Scientist: This site on excinuclease ABC subunit B from Roseobacteraceae mixes charged side chains with nonpolar ones, across helices and strands. How does a small protein cover such a surface without paying too much to strip water from the charges?

The target sequence is: MKWVIALAPLAVMAACASPQQQCLSNATQDLRINAFLIAQTEANLERGFAIDQQQRVTRRPTFCRTEDNGFRFGCADVRVRNVAVPQAINLETERDTLDQLLATRAQLQRRTDTAVAECRRMFPA

The starting 66-residue minibinder is: DEELIEELETIFDILVSIEQSILAFLAEARERGVPPDSPAVRRARERLKIIAKLEKITTELIEELQ

The predicted pose of the binder on its target:
Amino acid sequence: MKWVIALAPLAVMAACASPQQQCLSNATQDLRINAFLIAQTEANLERGFAIDQQQRVTRRPTFCRTEDNGFRFGCADVRVRNVAVPQAINLETERDTLDQLLATRAQLQRRTDTAVAECRRMFPA
Amino acid sequence: DEELIEELETIFDILVSIEQSILAFLAEARERGVPPDSPAVRRARERLKIIAKLEKITTELIEELQ
Repeated sequence: MKWVIALAPLAVMAACASPQQQCLSNATQDLRINAFLIAQTEANLERGFAIDQQQRVTRRPTFCRTEDNGFRFGCADVRVRNVAVPQAINLETERDTLDQLLATRAQLQRRTDTAVAECRRMFPA
Repeated sequence: DEELIEELETIFDILVSIEQSILAFLAEARERGVPPDSPAVRRARERLKIIAKLEKITTELIEELQ
């Protein structure tokens, strides 16, 4: 029991990747981004629109304190939140983007394979 | 009705969050070389189609109320 509690801080430090894991993560990042963009672009084509993240400002009347320690209604309550918003897209342009992402993937894969091999050579398990 | 619109916008945010999880799974499967015809990938794509329909319906309802 006591050793399990003491290991909790080590688990947090183990979340910091080893040198090999850091190297592999960096080496594969572009390929992972490419894979995600392909999936996202395919979803946009299936759905017929893209999704954008926007900040939305909402202004609502509220009570506020007056200078004489009273209260009045009609003061602005301003709130900011992040929301997902549909975004119109040109489906032909989106198809071209998908084709480009697929076309560049083969070269990205080859670069990644080389970088991964180098990571394992430099930082053996 | 502003309250109804806000509720629909919340639903849309939830659908987008679910969609992002499915997209992350599909991207991971592609990175790992999982065959596109595997049962897990097919199920994920079917779920993605359902989510996309719900997103479309939700946006149409929001537009109708505005």

Colleague: We can compare each candidate with the reference, the best design so far, from which it is made. The structures and effects on binding all come from prediction, so they are plausible guesses rather than measurements.

Scientist: Does E19R, in the binder's first helix, strengthen or weaken the complex?

Colleague: The starting binder has no reliable placement on the target, so what Glu19 touches is unknown. Reversing its charge is predicted to weaken the complex. Arg19 has no dependable contacts to explain why.

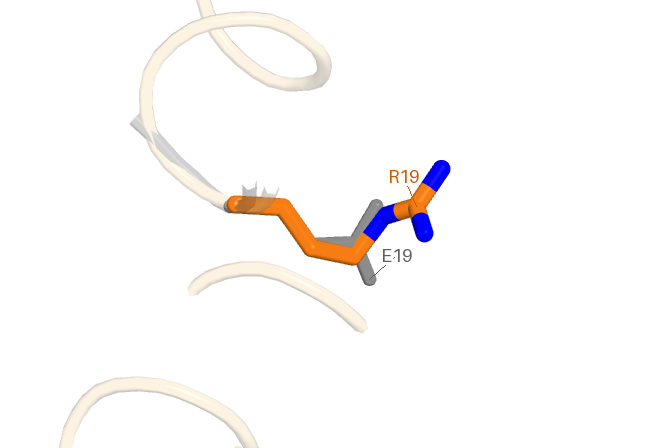
E19R, with the old binder laid onto the new pose, the old side chain gray and the new orange; target residues, blue in close-ups, are too distant to appear here. Only one of the repeated predictions is pictured each time, with dashes for its possible hydrogen bonds; the text counts only contacts that most of the models share.

Scientist: Would you expect an aromatic ring there, E19Y, to destabilise the complex?

Colleague: Yes, it is predicted to be less stable. The placement stays uncertain, so the cause does too.

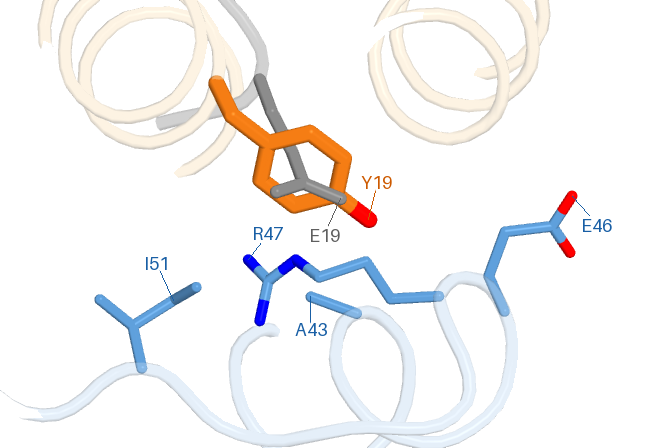
E19Y with target Ala43, Glu46, Arg47 and Ile51.

Scientist: D13F+E19L makes two first-helix acids hydrophobic. Is binding lower or higher?

Colleague: Lower, as modelled. With no settled pose and two mutations together, neither can be singled out.

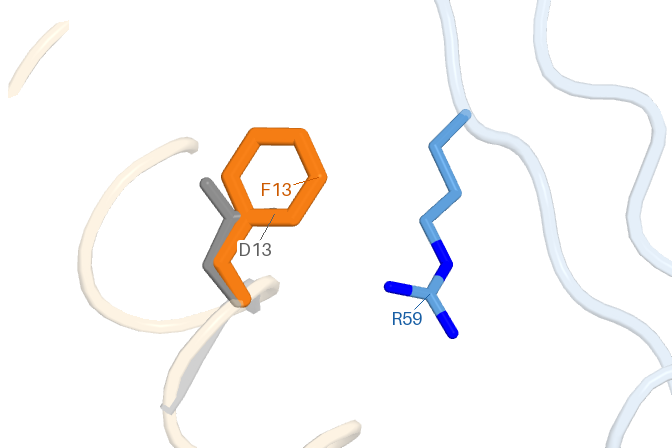
D13F with target Arg59, the old binder laid onto the new pose.

Scientist: D13V+K56D removes an acid from the first helix and reverses a charge on the second. Could it weaken the interaction?

Colleague: Yes, that is the prediction, though there are no trustworthy contacts to account for it.

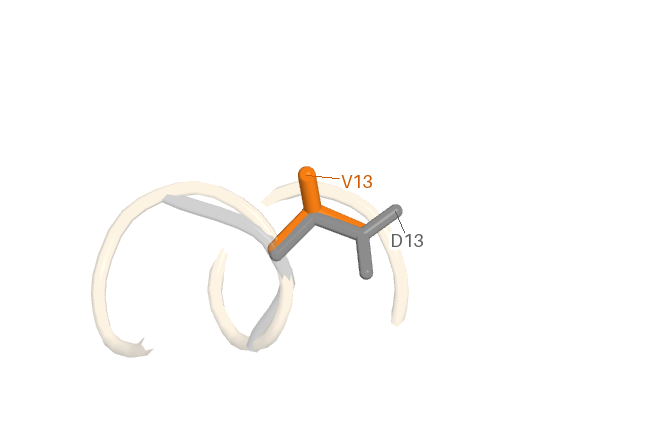
D13V, the old binder laid onto the new pose, with no target residue near enough to draw.

Scientist: On the second helix, R45E+E55Q reverses one charge and turns an acid into an amide. Does that strengthen or weaken the complex?

Colleague: It is predicted to do neither. The pose remains unresolved, and the two mutations could be neutral or could offset each other.

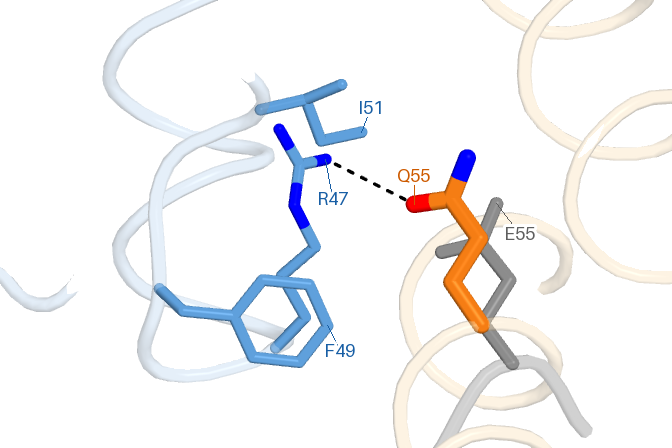
E55Q with target Arg47, Phe49 and Ile51.

Scientist: Would E19K+L23F, placing a positive charge and a ring one helical turn apart, destabilise the complex?

Colleague: Yes, computed stability falls. No contacts can be assigned, but the result echoes the earlier replacements of binder Glu19.

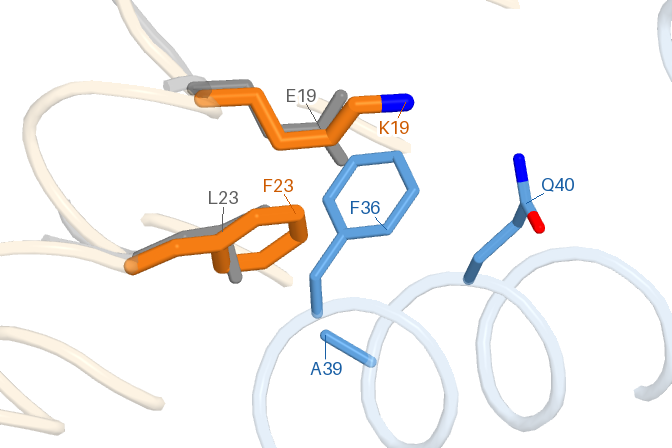
E19K+L23F with target Phe36, Ala39 and Gln40, the old binder laid onto the new pose.

Scientist: Is binding lower or higher after the charge reversal E55R?

Colleague: Predicted binding is lower. A positive side chain seems unsuitable here, although the uncertain pose cannot show why.

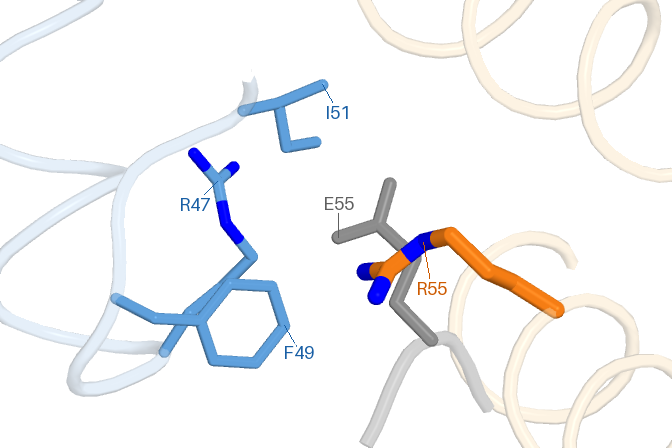
E55R with target Arg47, Phe49 and Ile51.

Scientist: Next door, K56L trades a charge for a branched hydrocarbon. Could that weaken the interaction?

Colleague: Unlikely; it is expected to stay similar. The binder still finds no definite placement.

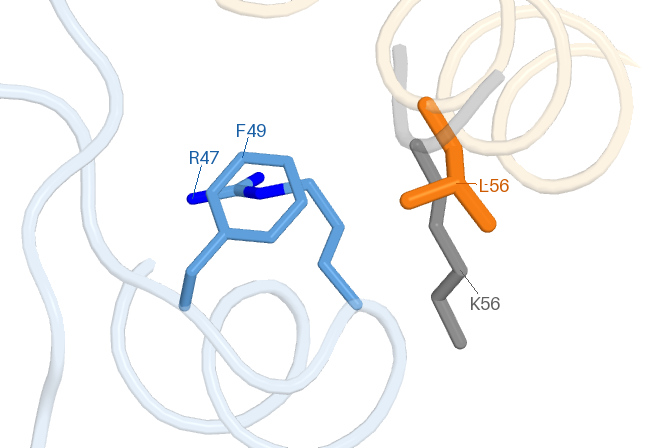
K56L with target Arg47 and Phe49.

Scientist: Does E19H, bringing in a small polar ring, strengthen or weaken the complex?

Colleague: It weakens the modelled complex. Arginine, tyrosine and histidine each do worse here alone, suggesting that the glutamate itself is useful.

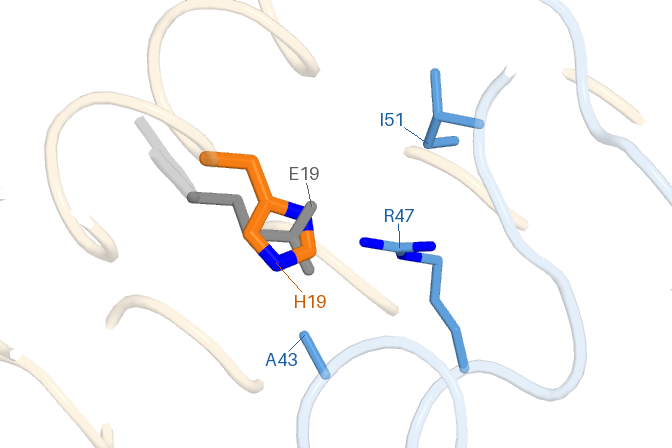
E19H with target Ala43, Arg47 and Ile51.

Scientist: T10W puts a bulky ring early in the first helix. Would you expect it to destabilise the complex?

Colleague: No, predicted stability stays about the same. The extra surface brings no reliable pose.

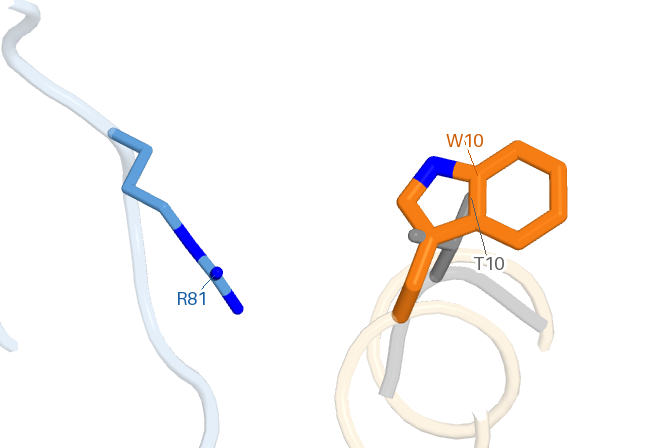
T10W with target Arg81.

Scientist: And with T10Y, a ring that retains a hydroxyl, is binding lower or higher?

Colleague: Neither; it is computed to be essentially the same. Aromatic bulk at this position seems to offer little.

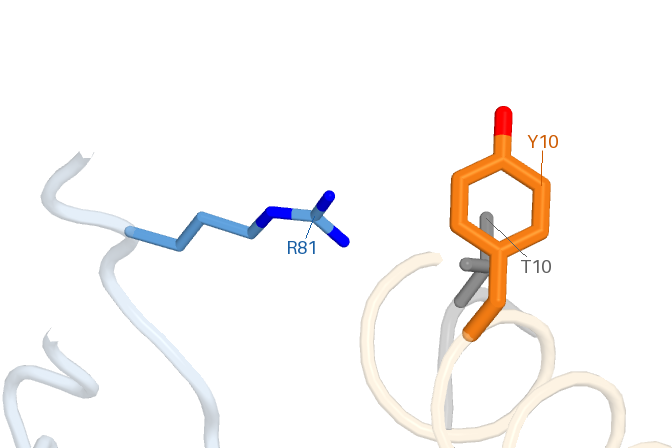
T10Y with target Arg81.

Scientist: A27I+E55V adds a branched nonpolar residue to each helix. Could it weaken the interaction?

Colleague: Yes, it is predicted to. Both residues branch near the backbone, which helices tend to disfavor, but no contacts are available to check that explanation. The starting design remains the reference.

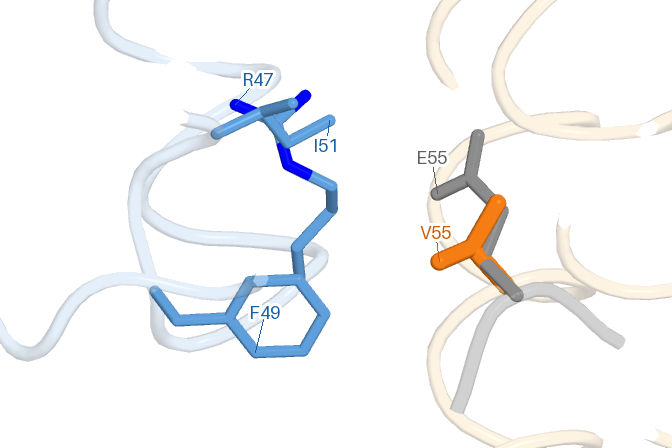
E55V with target Arg47, Phe49 and Ile51.

Scientist: E55M replaces the same acid with an unbranched nonpolar chain. Does it strengthen or weaken the complex?

Colleague: It greatly strengthens the predicted complex, and this candidate becomes the reference. The binder now has a well-defined pose, with Met55 against target Arg47 and Ile51. Methionine's long, flexible chain probably fits between the isoleucine and the hydrocarbon part of the arginine. Glutamate, glutamine and arginine may be too polar for that spot and valine too short, although glutamine and valine each come with a second mutation.

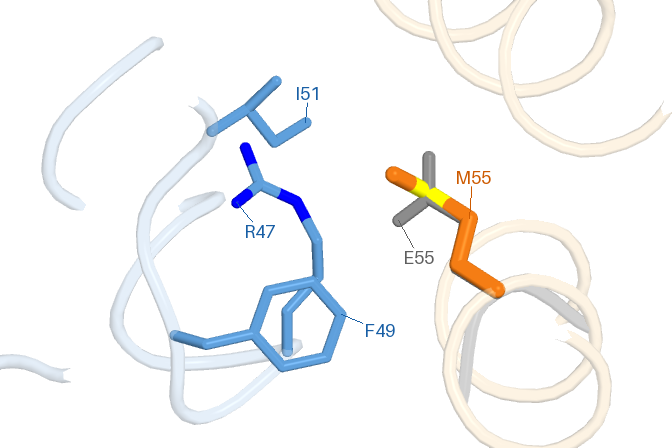
E55M with target Arg47, Phe49 and Ile51.

Scientist: In that pose, binder Glu19 lies against target Arg47 and forms a salt bridge with it, while binder Leu23 rests on target Ala39 and Ala43. Would you expect E19G+L23K to destabilise the complex?

Colleague: Yes, the predicted loss is large, and the defined pose disappears. Glycine removes the salt bridge and can loosen a helix, while lysine brings charge to a nonpolar patch. Either or both could be responsible.

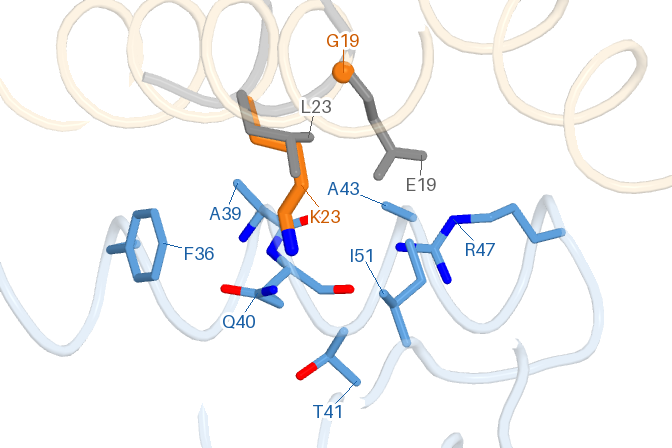
E19G+L23K laid onto the earlier design's pose, with target residues including Ala39, Ala43 and Arg47.

Scientist: Thr59, on the binder's second helix, touches target Pro86. Is binding lower or higher after T59L?

Colleague: Higher, by prediction, so Leu59 joins Met55 in the reference. It keeps the proline contact and reaches target Phe49, probably because a larger hydrocarbon can span both rings. Elsewhere, binder Val16 and Glu31 gain contacts with target Ala84 and Ala35 respectively, while binder Phe12 leaves target Val85.

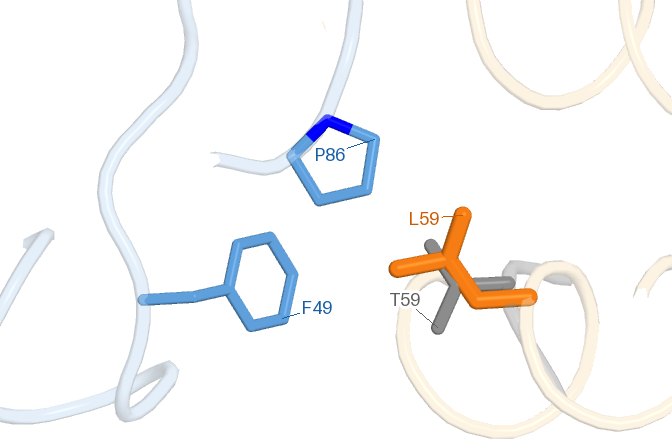
T59L with target Phe49 and Pro86.

Scientist: Arg30, on the binder's first helix, touches target Ala35, Ile38 and Arg105 and forms a salt bridge with target Glu42. Could R30Y weaken the interaction?

Colleague: Unlikely; the modelled interaction stays similar, and the reference is unchanged. Tyr30 lies against target Ala35, Ile38, Ala39 and Glu42, with a hydrogen bond to that glutamate and a backbone hydrogen bond with target Arg105. The salt bridge goes, however, and binder Glu31 loses both its contact with target Ala35 and its salt bridge to target Arg105. Gains and losses appear to balance.

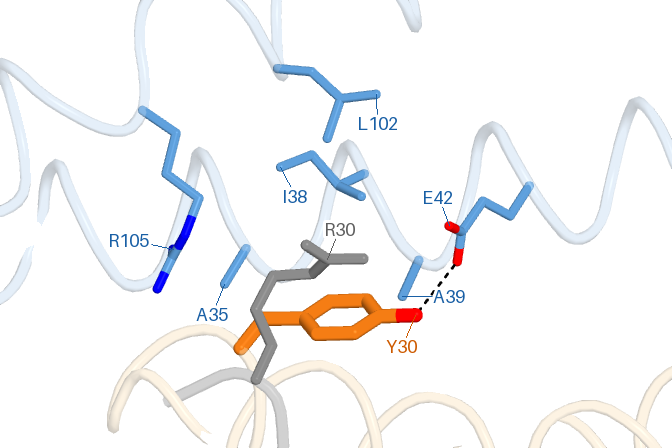
R30Y with target Ala35, Ile38, Ala39, Glu42, Leu102 and Arg105.

Scientist: Binder Asp13 hydrogen-bonds to the backbone of target Ala84, in a strand, and binder Leu59 touches target Phe49 and Pro86. Does D13E+L59T strengthen or weaken the complex?

Colleague: It is predicted to weaken it. Glu13 keeps the hydrogen bond and adds packing against target Val83 and Ala84, but Thr59 no longer reaches target Phe49, and binder Val16 leaves target Ala84. Since leucine alone improves on threonine, undoing that mutation is the likelier cause.

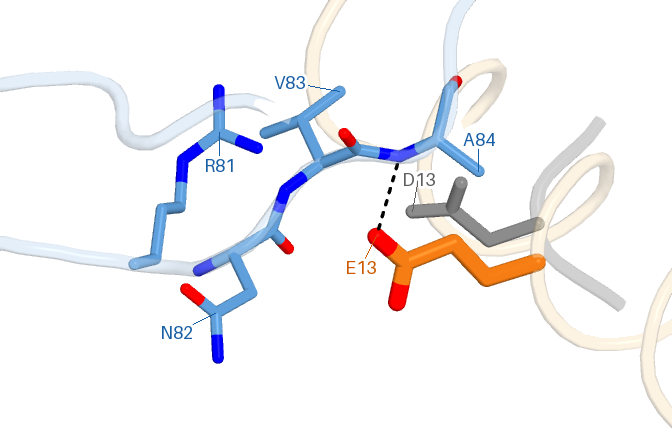
D13E with target Arg81, Asn82, Val83 and Ala84.

Scientist: Starting from those same contacts, would D13I+L59H destabilise the complex?

Colleague: Yes, computed stability drops, so the reference stands. Ile13 touches target Val83, but its side chain cannot hydrogen-bond to the strand. His59 keeps target Pro86 and misses Phe49. Binder Glu31 also loses its salt bridge to target Arg105. Any of these losses might contribute.

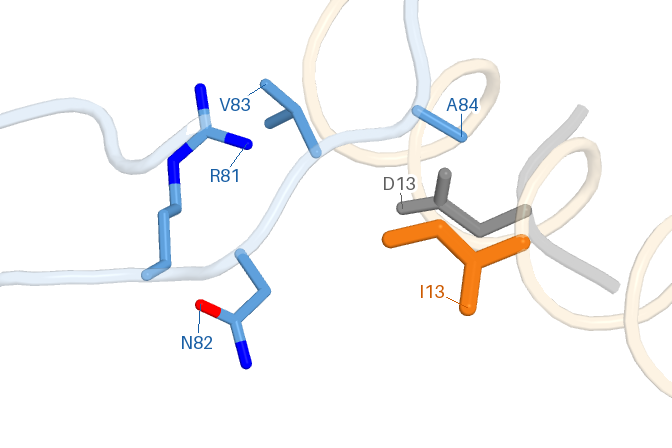
D13I with target Arg81, Asn82, Val83 and Ala84.

Scientist: Binder Leu23 covers target Ala39 and Ala43, and binder Arg30 still pairs with target Glu42. Is binding lower or higher after L23I+R30Y?

Colleague: Predicted binding is higher, and both mutations enter the reference. Ile23 keeps both alanines and adds target Phe36 and Gln40, while Tyr30 makes the same contacts as before. Binder Lys56 gains a hydrogen bond to the backbone of target Glu46, though binder Glu31 again loses its salt bridge. Because R30Y alone changes little, isoleucine's broader fit against the target helix probably makes the difference, but it may need the tyrosine alongside.

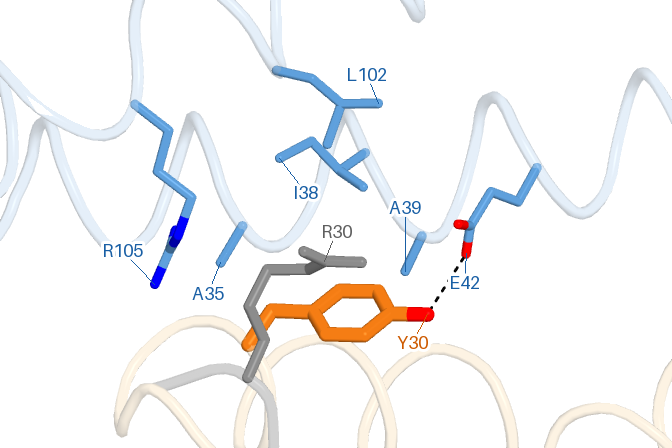
R30Y in L23I+R30Y, with target Ala35, Ile38, Ala39, Glu42, Leu102 and Arg105.

Scientist: Which design comes out best overall?

Colleague: The one carrying L23I+R30Y+E55M+T59L, which has a confidently modelled interface and is predicted to bind far better than the start.

Its sequence is: DEELIEELETIFDILVSIEQSIIAFLAEAYERGVPPDSPAVRRARERLKIIAKLMKITLELIEELQ

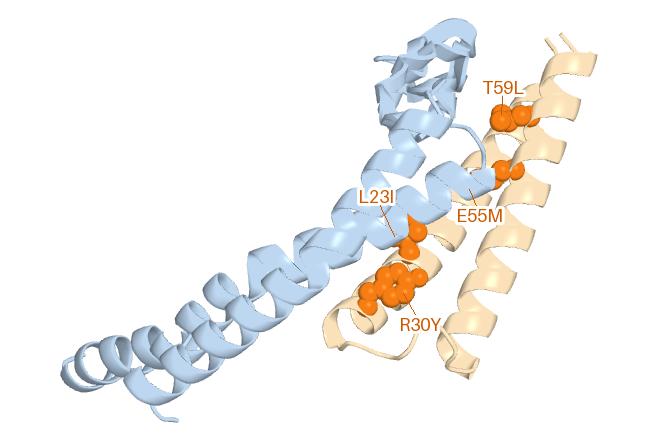
The whole final complex, target pale blue and binder pale orange, with side chains that differ from the start as orange spheres.

Scientist: So what does this target want from a binder?

Colleague: The predictions favor nonpolar side chains of suitable reach and shape. Foremost is methionine at binder position 55, against target Arg47 and Ile51. Leucine at 59 spans target Phe49 and Pro86, and isoleucine at 23 covers the target helix from Phe36 to Ala43. It is accompanied by tyrosine at 30, which alone does about as well as arginine. Binder Phe12 and Val16 extend the packing around target Ala84.

Around these, the predictions favor matched polar groups, especially glutamate at 19 for target Arg47. The final model also has binder Asp13 bonding to the target backbone, and binder Glu6, Glu9 and Arg45 pairing with target Arg60, Arg56 and Glu42 respectively, though no candidate isolates their value. The predictions argue against replacing Glu19, placing a charge at 55 or using a polar residue at 59, and show no gain from aromatic bulk at 10 in the starting binder.